# Designing a Minibinder for a CheW-like Domain

The surface covered by the binder was a patch of strands and loops on a bacterial CheW-like domain-containing protein. Valine, isoleucine, proline and phenylalanine side chains made much of it hydrophobic, with polar and charged residues around them.

Target sequence: MEENKILNKKIDKEQNTLRNQNILFQGIAFYLDDNIYTLDVMYIRSIITVKKIFRVPNTTEKVLGVLNLRGSILPVYSLKMILELDDPLKNQNVITDEEKFIIMVNKDKDVFGIMIDSIYKKIVATNENYREGNFLKQWAKNFIFGGVLLDEDKEILVINIENMLKYMISLK

Starting sequence of the 77-residue binder: DEELEKLKAKKPESKEEFIAYLEEVLSGYSPKALKMMREFVRFAFEFFDGKMTDEDRDFFIDSAYEFVKEVKEEEKQ

In silico complex, binder last:
């Protein structure tokens, strides 16, 4: 009964327009410091709380370390350091007891975590609120970004997951 | 731990040396824990492009051992 009611509400909402008109993608928006970022929810496997992370020597400061997730290794990256923001966690050999989150990203056969400060909300990108490209020339690190979403008075920077992956592979 | 200090004294340098020597120290650990230790070492060496200092080597050995201890403690639960 309750599952059918929830499903019907979801179906009605999606059928009314959003899925087939103007929608480009949906994302989970999140904070790094005072700024808001998002990436397409299709690449998000899950969001987990910070566990004990073991730093690996001879990595760049963009690699926070690895953690054991139910018998598998999950490499965890500092999204702040990837975006050339400062991340105090870069100096810790073992990371524990943080009030932060890890977004597990899954793209093709790559599975990894990125550390974020907090969740903002789910966001819907449309032709009316999303702008690709050129304005990002004013940011020195625009390779990773694919565009900007406007959510009322807030600008949300959209991460291009393929460009981020290319950059992360080059860290090796 | 005397086993770890003996390992550090051997001054492993290659991925294969680290895995072999750590497997000796961790011989009583489960096959799953040893597999995860090997994955930890392989991941670290994807970034390695030079000679390790003694300090980096000792840190790496300690980090790998602590990681495997975490895996072992999780297996008990």
């Amino acid at each position: 009964m309750e599952e059918n009611k929830i499903l019907n509400k979801k179906i009605d909402k999606e059928q009314n327009t959003l899925r087939n008109q103007n929608i480009l993608f949906q994302g989970i928006a999140f904070y790094l410091d005072d700024n808001i970022y998002t990436l397409d929810v299709m690449y998000i496997r899950s969001i987990i709380t910070v566990k004990k992370i073991f730093r690996v020597p001879n990595t760049t400061e963009k690699v926070l370390g690895v953690l054991n997730l139910r018998g598998s290794i999950l490499p965890v990256y500092s999204l702040k350091m990837i975006l050339e923001l400062d991340d105090p966690l870069k100096n810790q050999n073992v990371i524990t007891d943080e009030e932060k989150f890890i977004i597990m990203v899954n793209k093709d056969k790559d599975v990894f975590g990125i550390m974020i400060d907090s969740i903002y909300k789910k966001i819907v990108a449309t032709n009316e609120n999303y702008r690709e490209g050129n304005f990002l020339k004013q940011w020195a690190k625009n390779f990773i970004f694919g565009g900007v979403l406007l959510d009322e008075d807030k600008e949300i920077l959209v991460i291009n997951i393929e460009n981020m992956l290319k950059y992360m592979i080059s860290l090796k | 731990d005397e086993e770890l200090e003996k390992l550090k004294a051997k001054k492993p340098e290659s991925k294969e040396e680290f895995i072999a020597y750590l497997e000796e120290v961790l011989s009583g650990y489960s096959p799953k824990a040893l597999k995860m230790m090997r994955e930890f070492v392989r991941f670290a060496f994807e970034f390695f492009d030079g000679k390790m200092t003694d300090e980096d080597r000792d840190f790496f050995i300690d980090s790998a051992y602590e990681f495997v201890k975490e895996v072992k403690e999780e297996e008990k639960q």

All structures and outcomes described here came from a structural model and, although plausible, were not verified by experiment.

The starting binder met the target mainly through helices 3 and 4. Its M36, F40, F43, F47 and F67 lay against a surface that included target F54, V56, V63, V66, I73 and P75. Each variant was made from, and compared with, the best design up to that point, called the reference.

## 1. E to D at position 70

Replacing E with D at position 70, in binder helix 4, made predicted binding stronger. Both side chains packed against target F54, so the contacts did not explain the gain. Aspartate keeps the negative charge but is one methylene group shorter, which may have suited the available space. This variant became the reference.

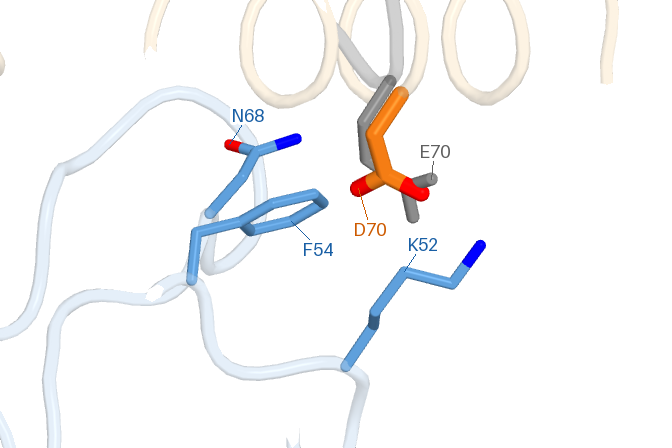
E to D at binder position 70, with the old side chain in gray, the new one in orange, and target K52, F54 and N68 in blue. Here and below, any dashes link polar atoms that lie close in one sampled model; the text counts only contacts that most of the models share.

## 2. F to E at position 59

With F changed to E at position 59, also in helix 4, the modelled interaction got stronger. The phenylalanine had rested on target R55, P57 and N93. Glutamate gave up N93, kept P57 and formed a salt bridge with R55, suggesting that this site was better served by a complementary charge than by a ring.

Elsewhere, binder K35 and E39 gained hydrogen bonds to the backbone of target G71 and I73, respectively, while binder S63 took the place of F60 against target P57. The replacement was carried forward.

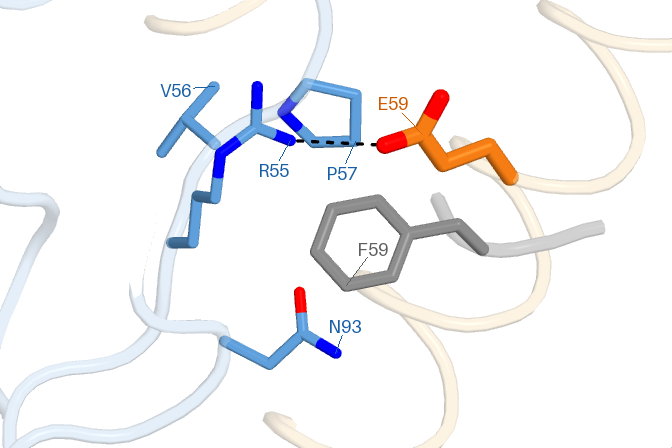
F to E at binder position 59, shown with target R55, V56, P57 and N93.

## 3. Y to N at position 21

The variant with Y changed to N at position 21, in helix 2, was a poorer predicted binder. Neither residue made lasting contact with the target. Nevertheless, the hydrogen bonds from binder K35 and E39 disappeared and binder F43 left target V63, although binder F60 returned to target P57. The tyrosine may have supported the fold that positioned the binding helices. Y21 was retained.

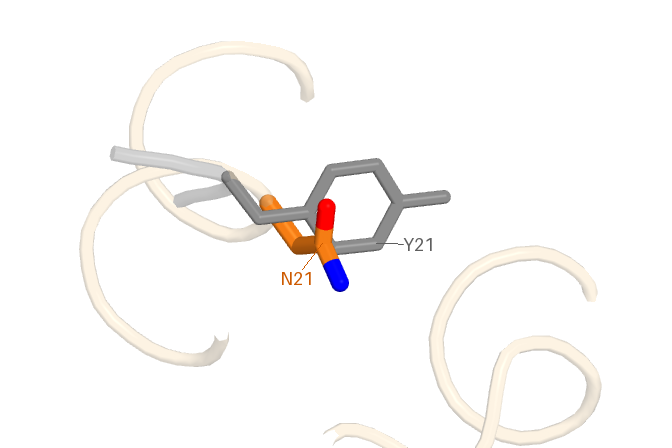
Y to N at binder position 21, with no target residue near enough to be drawn.

## 4. A to L at position 44

Changing A to L at position 44, in helix 3, made predicted binding much weaker. The alanine had only grazed target V56, and with leucine the model could not place the binder reliably. A hydrophobic neighbor does not guarantee room for a larger side chain, and leucine probably crowded either the target or the binder's own helices. A44 stayed.

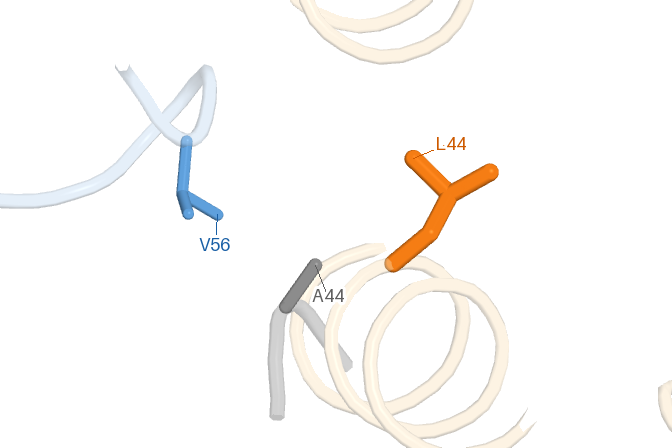
A to L at binder position 44, with the variant superimposed on the reference pose beside target V56.

## 5. E to G at position 66

When E was replaced with G at position 66, in helix 4, the modelled interaction got weaker. Glutamate had lain against target F54, which glycine scarcely reached. Binder F67 picked up target L67, but the K35 and E39 hydrogen bonds were lost, as was the contact of binder F43 with target V63. Glycine offers no side chain for packing and tends to destabilize helices, and either effect could have contributed. The replacement was discarded.

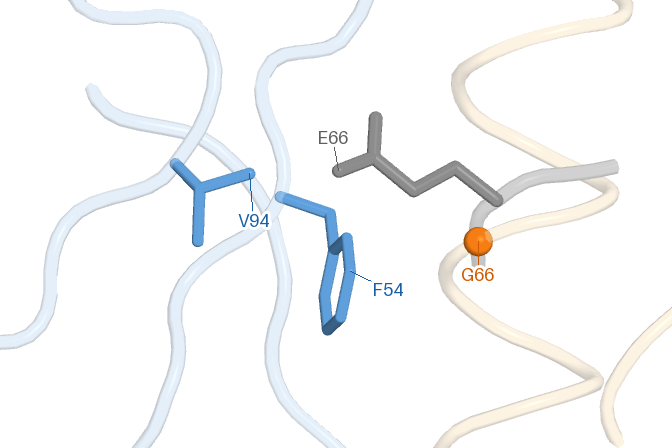
E to G at binder position 66, shown with target F54 and V94.

## 6. E to A at position 39

Replacing E with A at position 39, in helix 3, gave a far poorer predicted binder. Glutamate had both packed against target I73 and hydrogen-bonded to its backbone, whereas the alanine variant had no dependable binding pose. A methyl group cannot accept a hydrogen bond and has little reach, so the replacement probably removed an anchor on this target strand. E39 was kept.

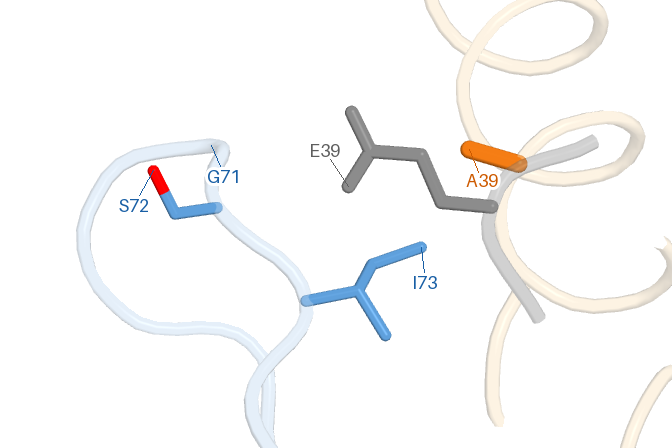
E to A at binder position 39, shown with target G71, S72 and I73.

## 7. F to M at position 67

Predicted binding was much weaker after F was changed to M at position 67, in helix 4. The ring had nestled among target F54, V66 and I73, and without it the model settled on no convincing arrangement. Methionine is also hydrophobic, but its narrow, flexible chain probably could not fill the site as a flat ring did. The reference was unchanged.

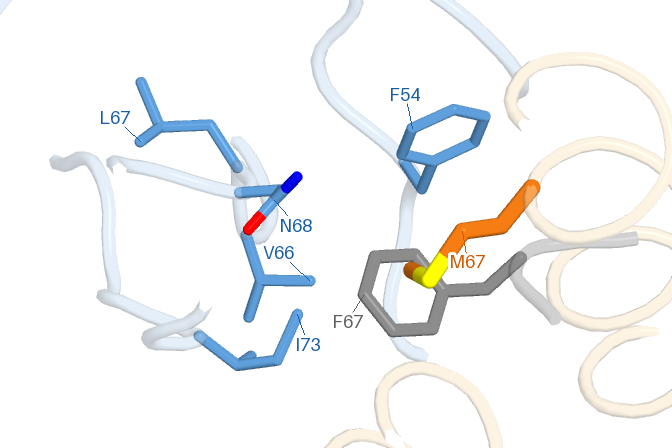
F to M at binder position 67, shown with target F54, V66, L67, N68 and I73.

## 8. E to K at position 39

Changing E to K at position 39 left the modelled interaction much weaker. Lysine lost the packing and hydrogen bond with target I73 and bonded instead to the backbone of target G71, which binder K35 no longer held. Binder M36 also left target N68 and S72. New contacts of binder F40, A44 and D56 with target F54, V56 and P57, respectively, did not compensate.

Like alanine, the lysine side chain cannot accept a hydrogen bond from a backbone NH. Together, these variants suggested that the site needed an acceptor with sufficient reach, and E39 remained.

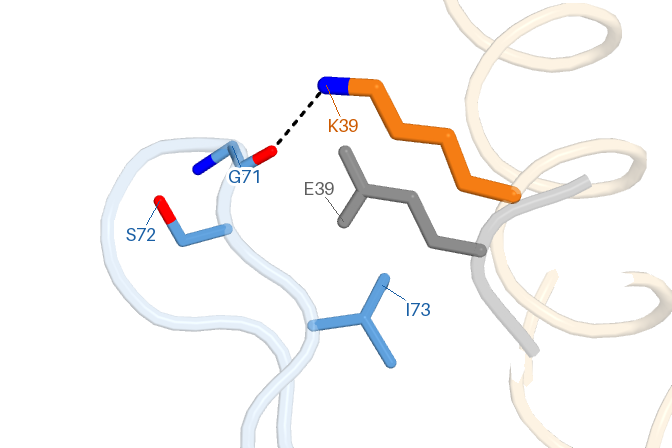
E to K at binder position 39, shown with target G71, S72 and I73.

## 9. E to Q at position 59

Substituting Q for E at position 59 produced a poorer predicted binder. Glutamine still lay against target P57, now joined by binder F60, but the salt bridge to target R55 was gone. The K35 and E39 hydrogen bonds and the contact of binder F43 with target V63 went too. Because glutamine is nearly the same shape as glutamate, the comparison pointed to charge as the useful property. E59 was retained.

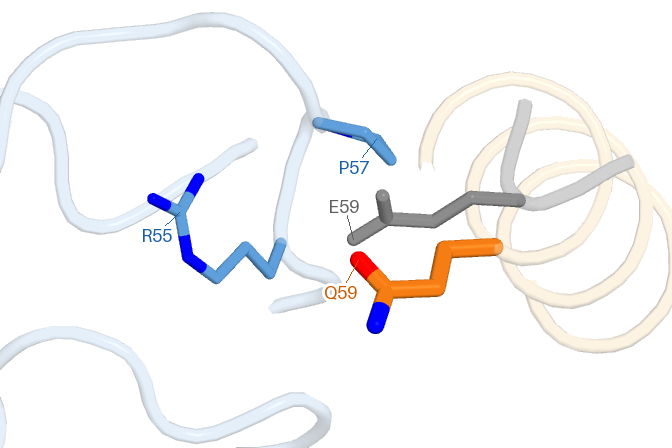
E to Q at binder position 59, shown with target R55 and P57.

## 10. F to H at position 43 and F to Y at position 48

Changing F to H at position 43 together with F to Y at position 48 made predicted binding far weaker. Binder F43, in helix 3, had contacted target V56, V63, V66, I73 and P75, while F48, in the following loop, had rested on target N58. The variant could not be positioned with any certainty. A polar histidine in such hydrophobic surroundings was a plausible cause, but neither replacement was tested alone. Both were discarded.

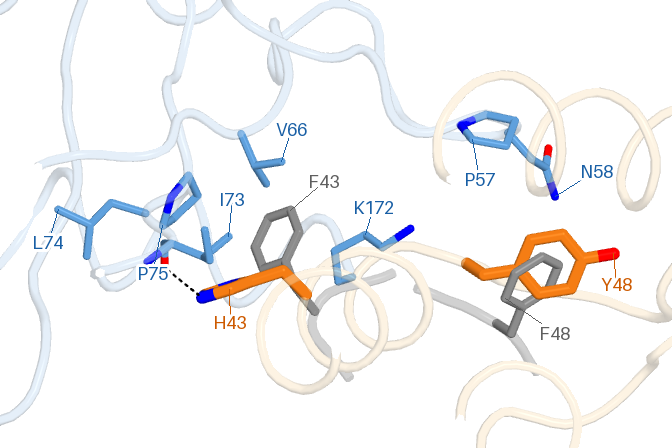
F to H at binder position 43 and F to Y at position 48, shown with target P57, N58, V66, I73, L74, P75 and K172.

## 11. F to N at position 48

The modelled interaction got stronger with F changed to N at position 48. Phenylalanine had packed against target N58, whereas asparagine only brushed it, so the contacts offered no clear explanation. A small polar residue may have suited this loop and its polar neighbor better than a large hydrophobic one. This variant became the reference.

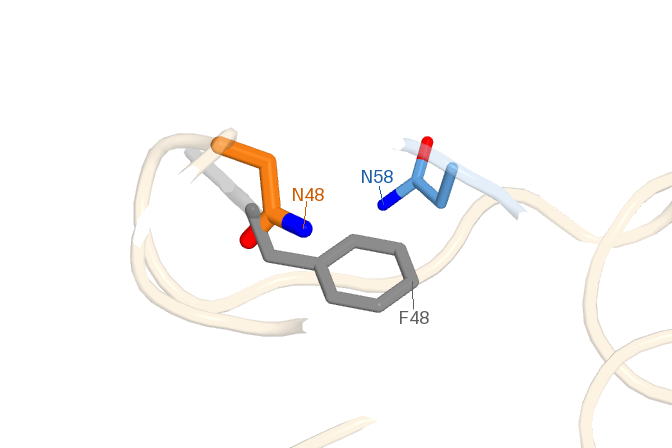
F to N at binder position 48, shown with target N58.

## 12. D to Y at position 70

Replacing D with Y at position 70 made a much poorer predicted binder. In the current reference, aspartate formed a salt bridge with target K52 as well as touching F54. Tyrosine kept F54 and added packing and a hydrogen bond with target N68, but gave up the salt bridge.

The surrounding contacts also shifted. Binder S63 traded target P57 for a hydrogen bond to the R55 backbone, and binder E66 reached target V94, while binder M36 and F43 lost target S72 and V63, respectively. A short acidic side chain seemed to fit here better than either a longer acid or a bulky ring. D70 stayed.

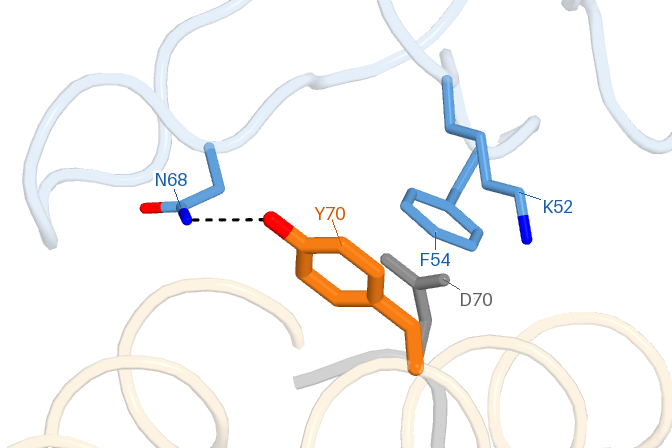
D to Y at binder position 70, shown with target K52, F54 and N68.

## 13. F to L at position 67

With F changed to L at position 67, predicted binding was weaker. Leucine retained target F54 and I73 but fell short of V66. Binder K35, M36 and F43 lost their contacts with target G71, S72 and V63, respectively. In exchange, binder F40 reached target F54, and binder N48 and S63 hydrogen-bonded to the target backbone at P57 and R55.

The setback was smaller than with methionine, but both results suggested that hydrophobicity could not make up for the size and shape of the ring. F67 was kept.

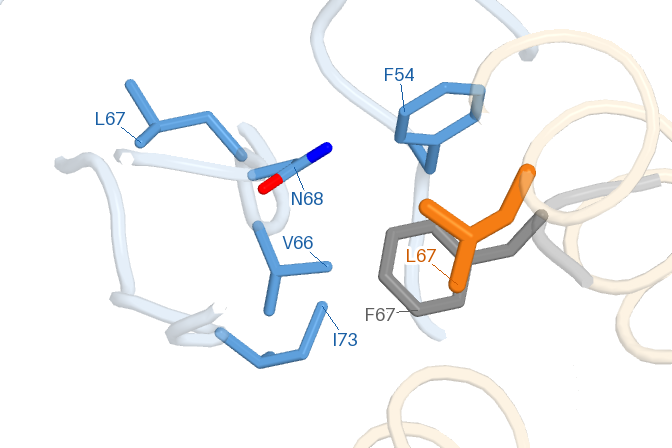
F to L at binder position 67, shown with target F54, V66, L67, N68 and I73.

## 14. D to E at position 56 and E to R at position 66

Combining D to E at position 56 with E to R at position 66, both in helix 4, gave a better predicted binder. Position 56 packed against target N58 before and after. At position 66, glutamate had by now been making only marginal contact with target F54, whereas arginine lay across target F54, N93 and V94. Binder N48 also gained a hydrogen bond to the backbone of target N58.

The reach of arginine may have helped, consistent with the earlier loss on changing to glycine, but the effects of the two replacements could not be separated. Both were carried forward.

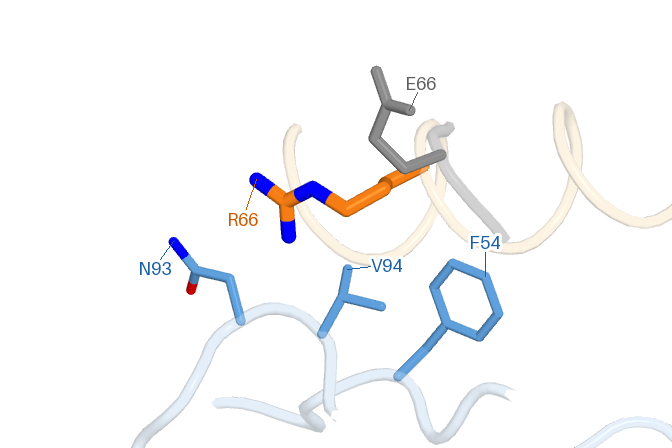
E to R at binder position 66, shown with target F54, N93 and V94.

## 15. V to A at position 71

Changing V to A at position 71, in helix 4, left predicted binding essentially unchanged. Both residues only skimmed target N68, and the added contacts of binder F67 with target L67 and N68 brought no evident benefit. The extra bulk of valine apparently mattered little here. The reference kept V71.

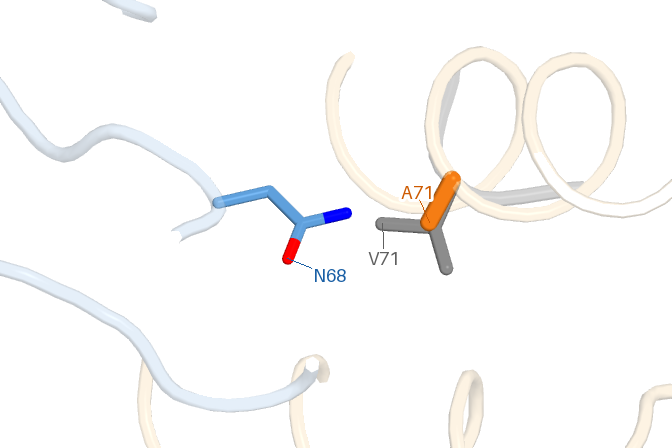
V to A at binder position 71, shown with target N68.

## 16. E to R at position 59

When E was replaced with R at position 59, the modelled interaction got much weaker. Glutamate had paired with target R55 and packed against P57, while the arginine variant yielded no trustworthy pose. Repulsion from target R55 was a likely reason, fitting the order seen at this position: a negative side chain did best, neutral ones less well and a positive one worst. E59 remained.

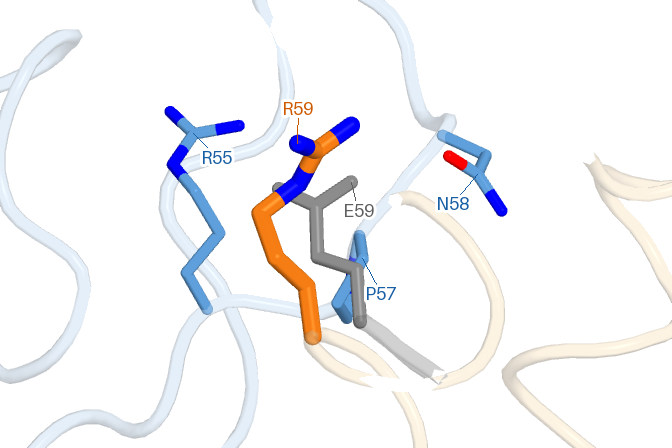
E to R at binder position 59, shown with target R55, P57 and N58.

## The final design

The best design was variant 14, a far better predicted binder than the starting sequence, with a confidently modelled interface. It carried F to N at position 48, D to E at 56, F to E at 59, E to R at 66 and E to D at 70.

Final sequence: DEELEKLKAKKPESKEEFIAYLEEVLSGYSPKALKMMREFVRFAFEFNDGKMTDEERDEFIDSAYRFVKDVKEEEKQ

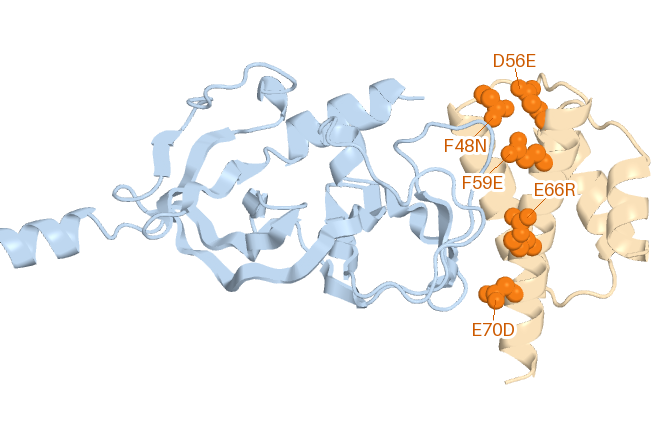
The final complex, with the target in pale blue, the binder in pale orange and side chains that differ from the start as orange spheres.

## What the predictions favored

The predictions favored a hydrophobic center, formed by binder M36, F40, F43, F47 and F67 over target F54, V56, V63, V66, I73 and P75. Of these binder positions, only 67 was varied alone, and it preferred an aromatic ring to leucine or methionine.

Around that center, they favored well-placed acidic side chains: binder E39 at the backbone of target I73, E59 beside target R55, and the short D70 beside target K52. Binder E46 also paired with target K172, and binder K35 and E74 hydrogen-bonded to the strand and loop around target N68 to S72, although these positions were not varied. A small polar residue suited position 48, and the long R66 was favored in combination with E56.

The changes to avoid were a positive charge or loss of the acid at positions 39 and 59, bulk at 44 or 70, glycine at 66, and probably a polar ring at 43. The predictions also favored keeping binder Y21, even though it lay away from the target.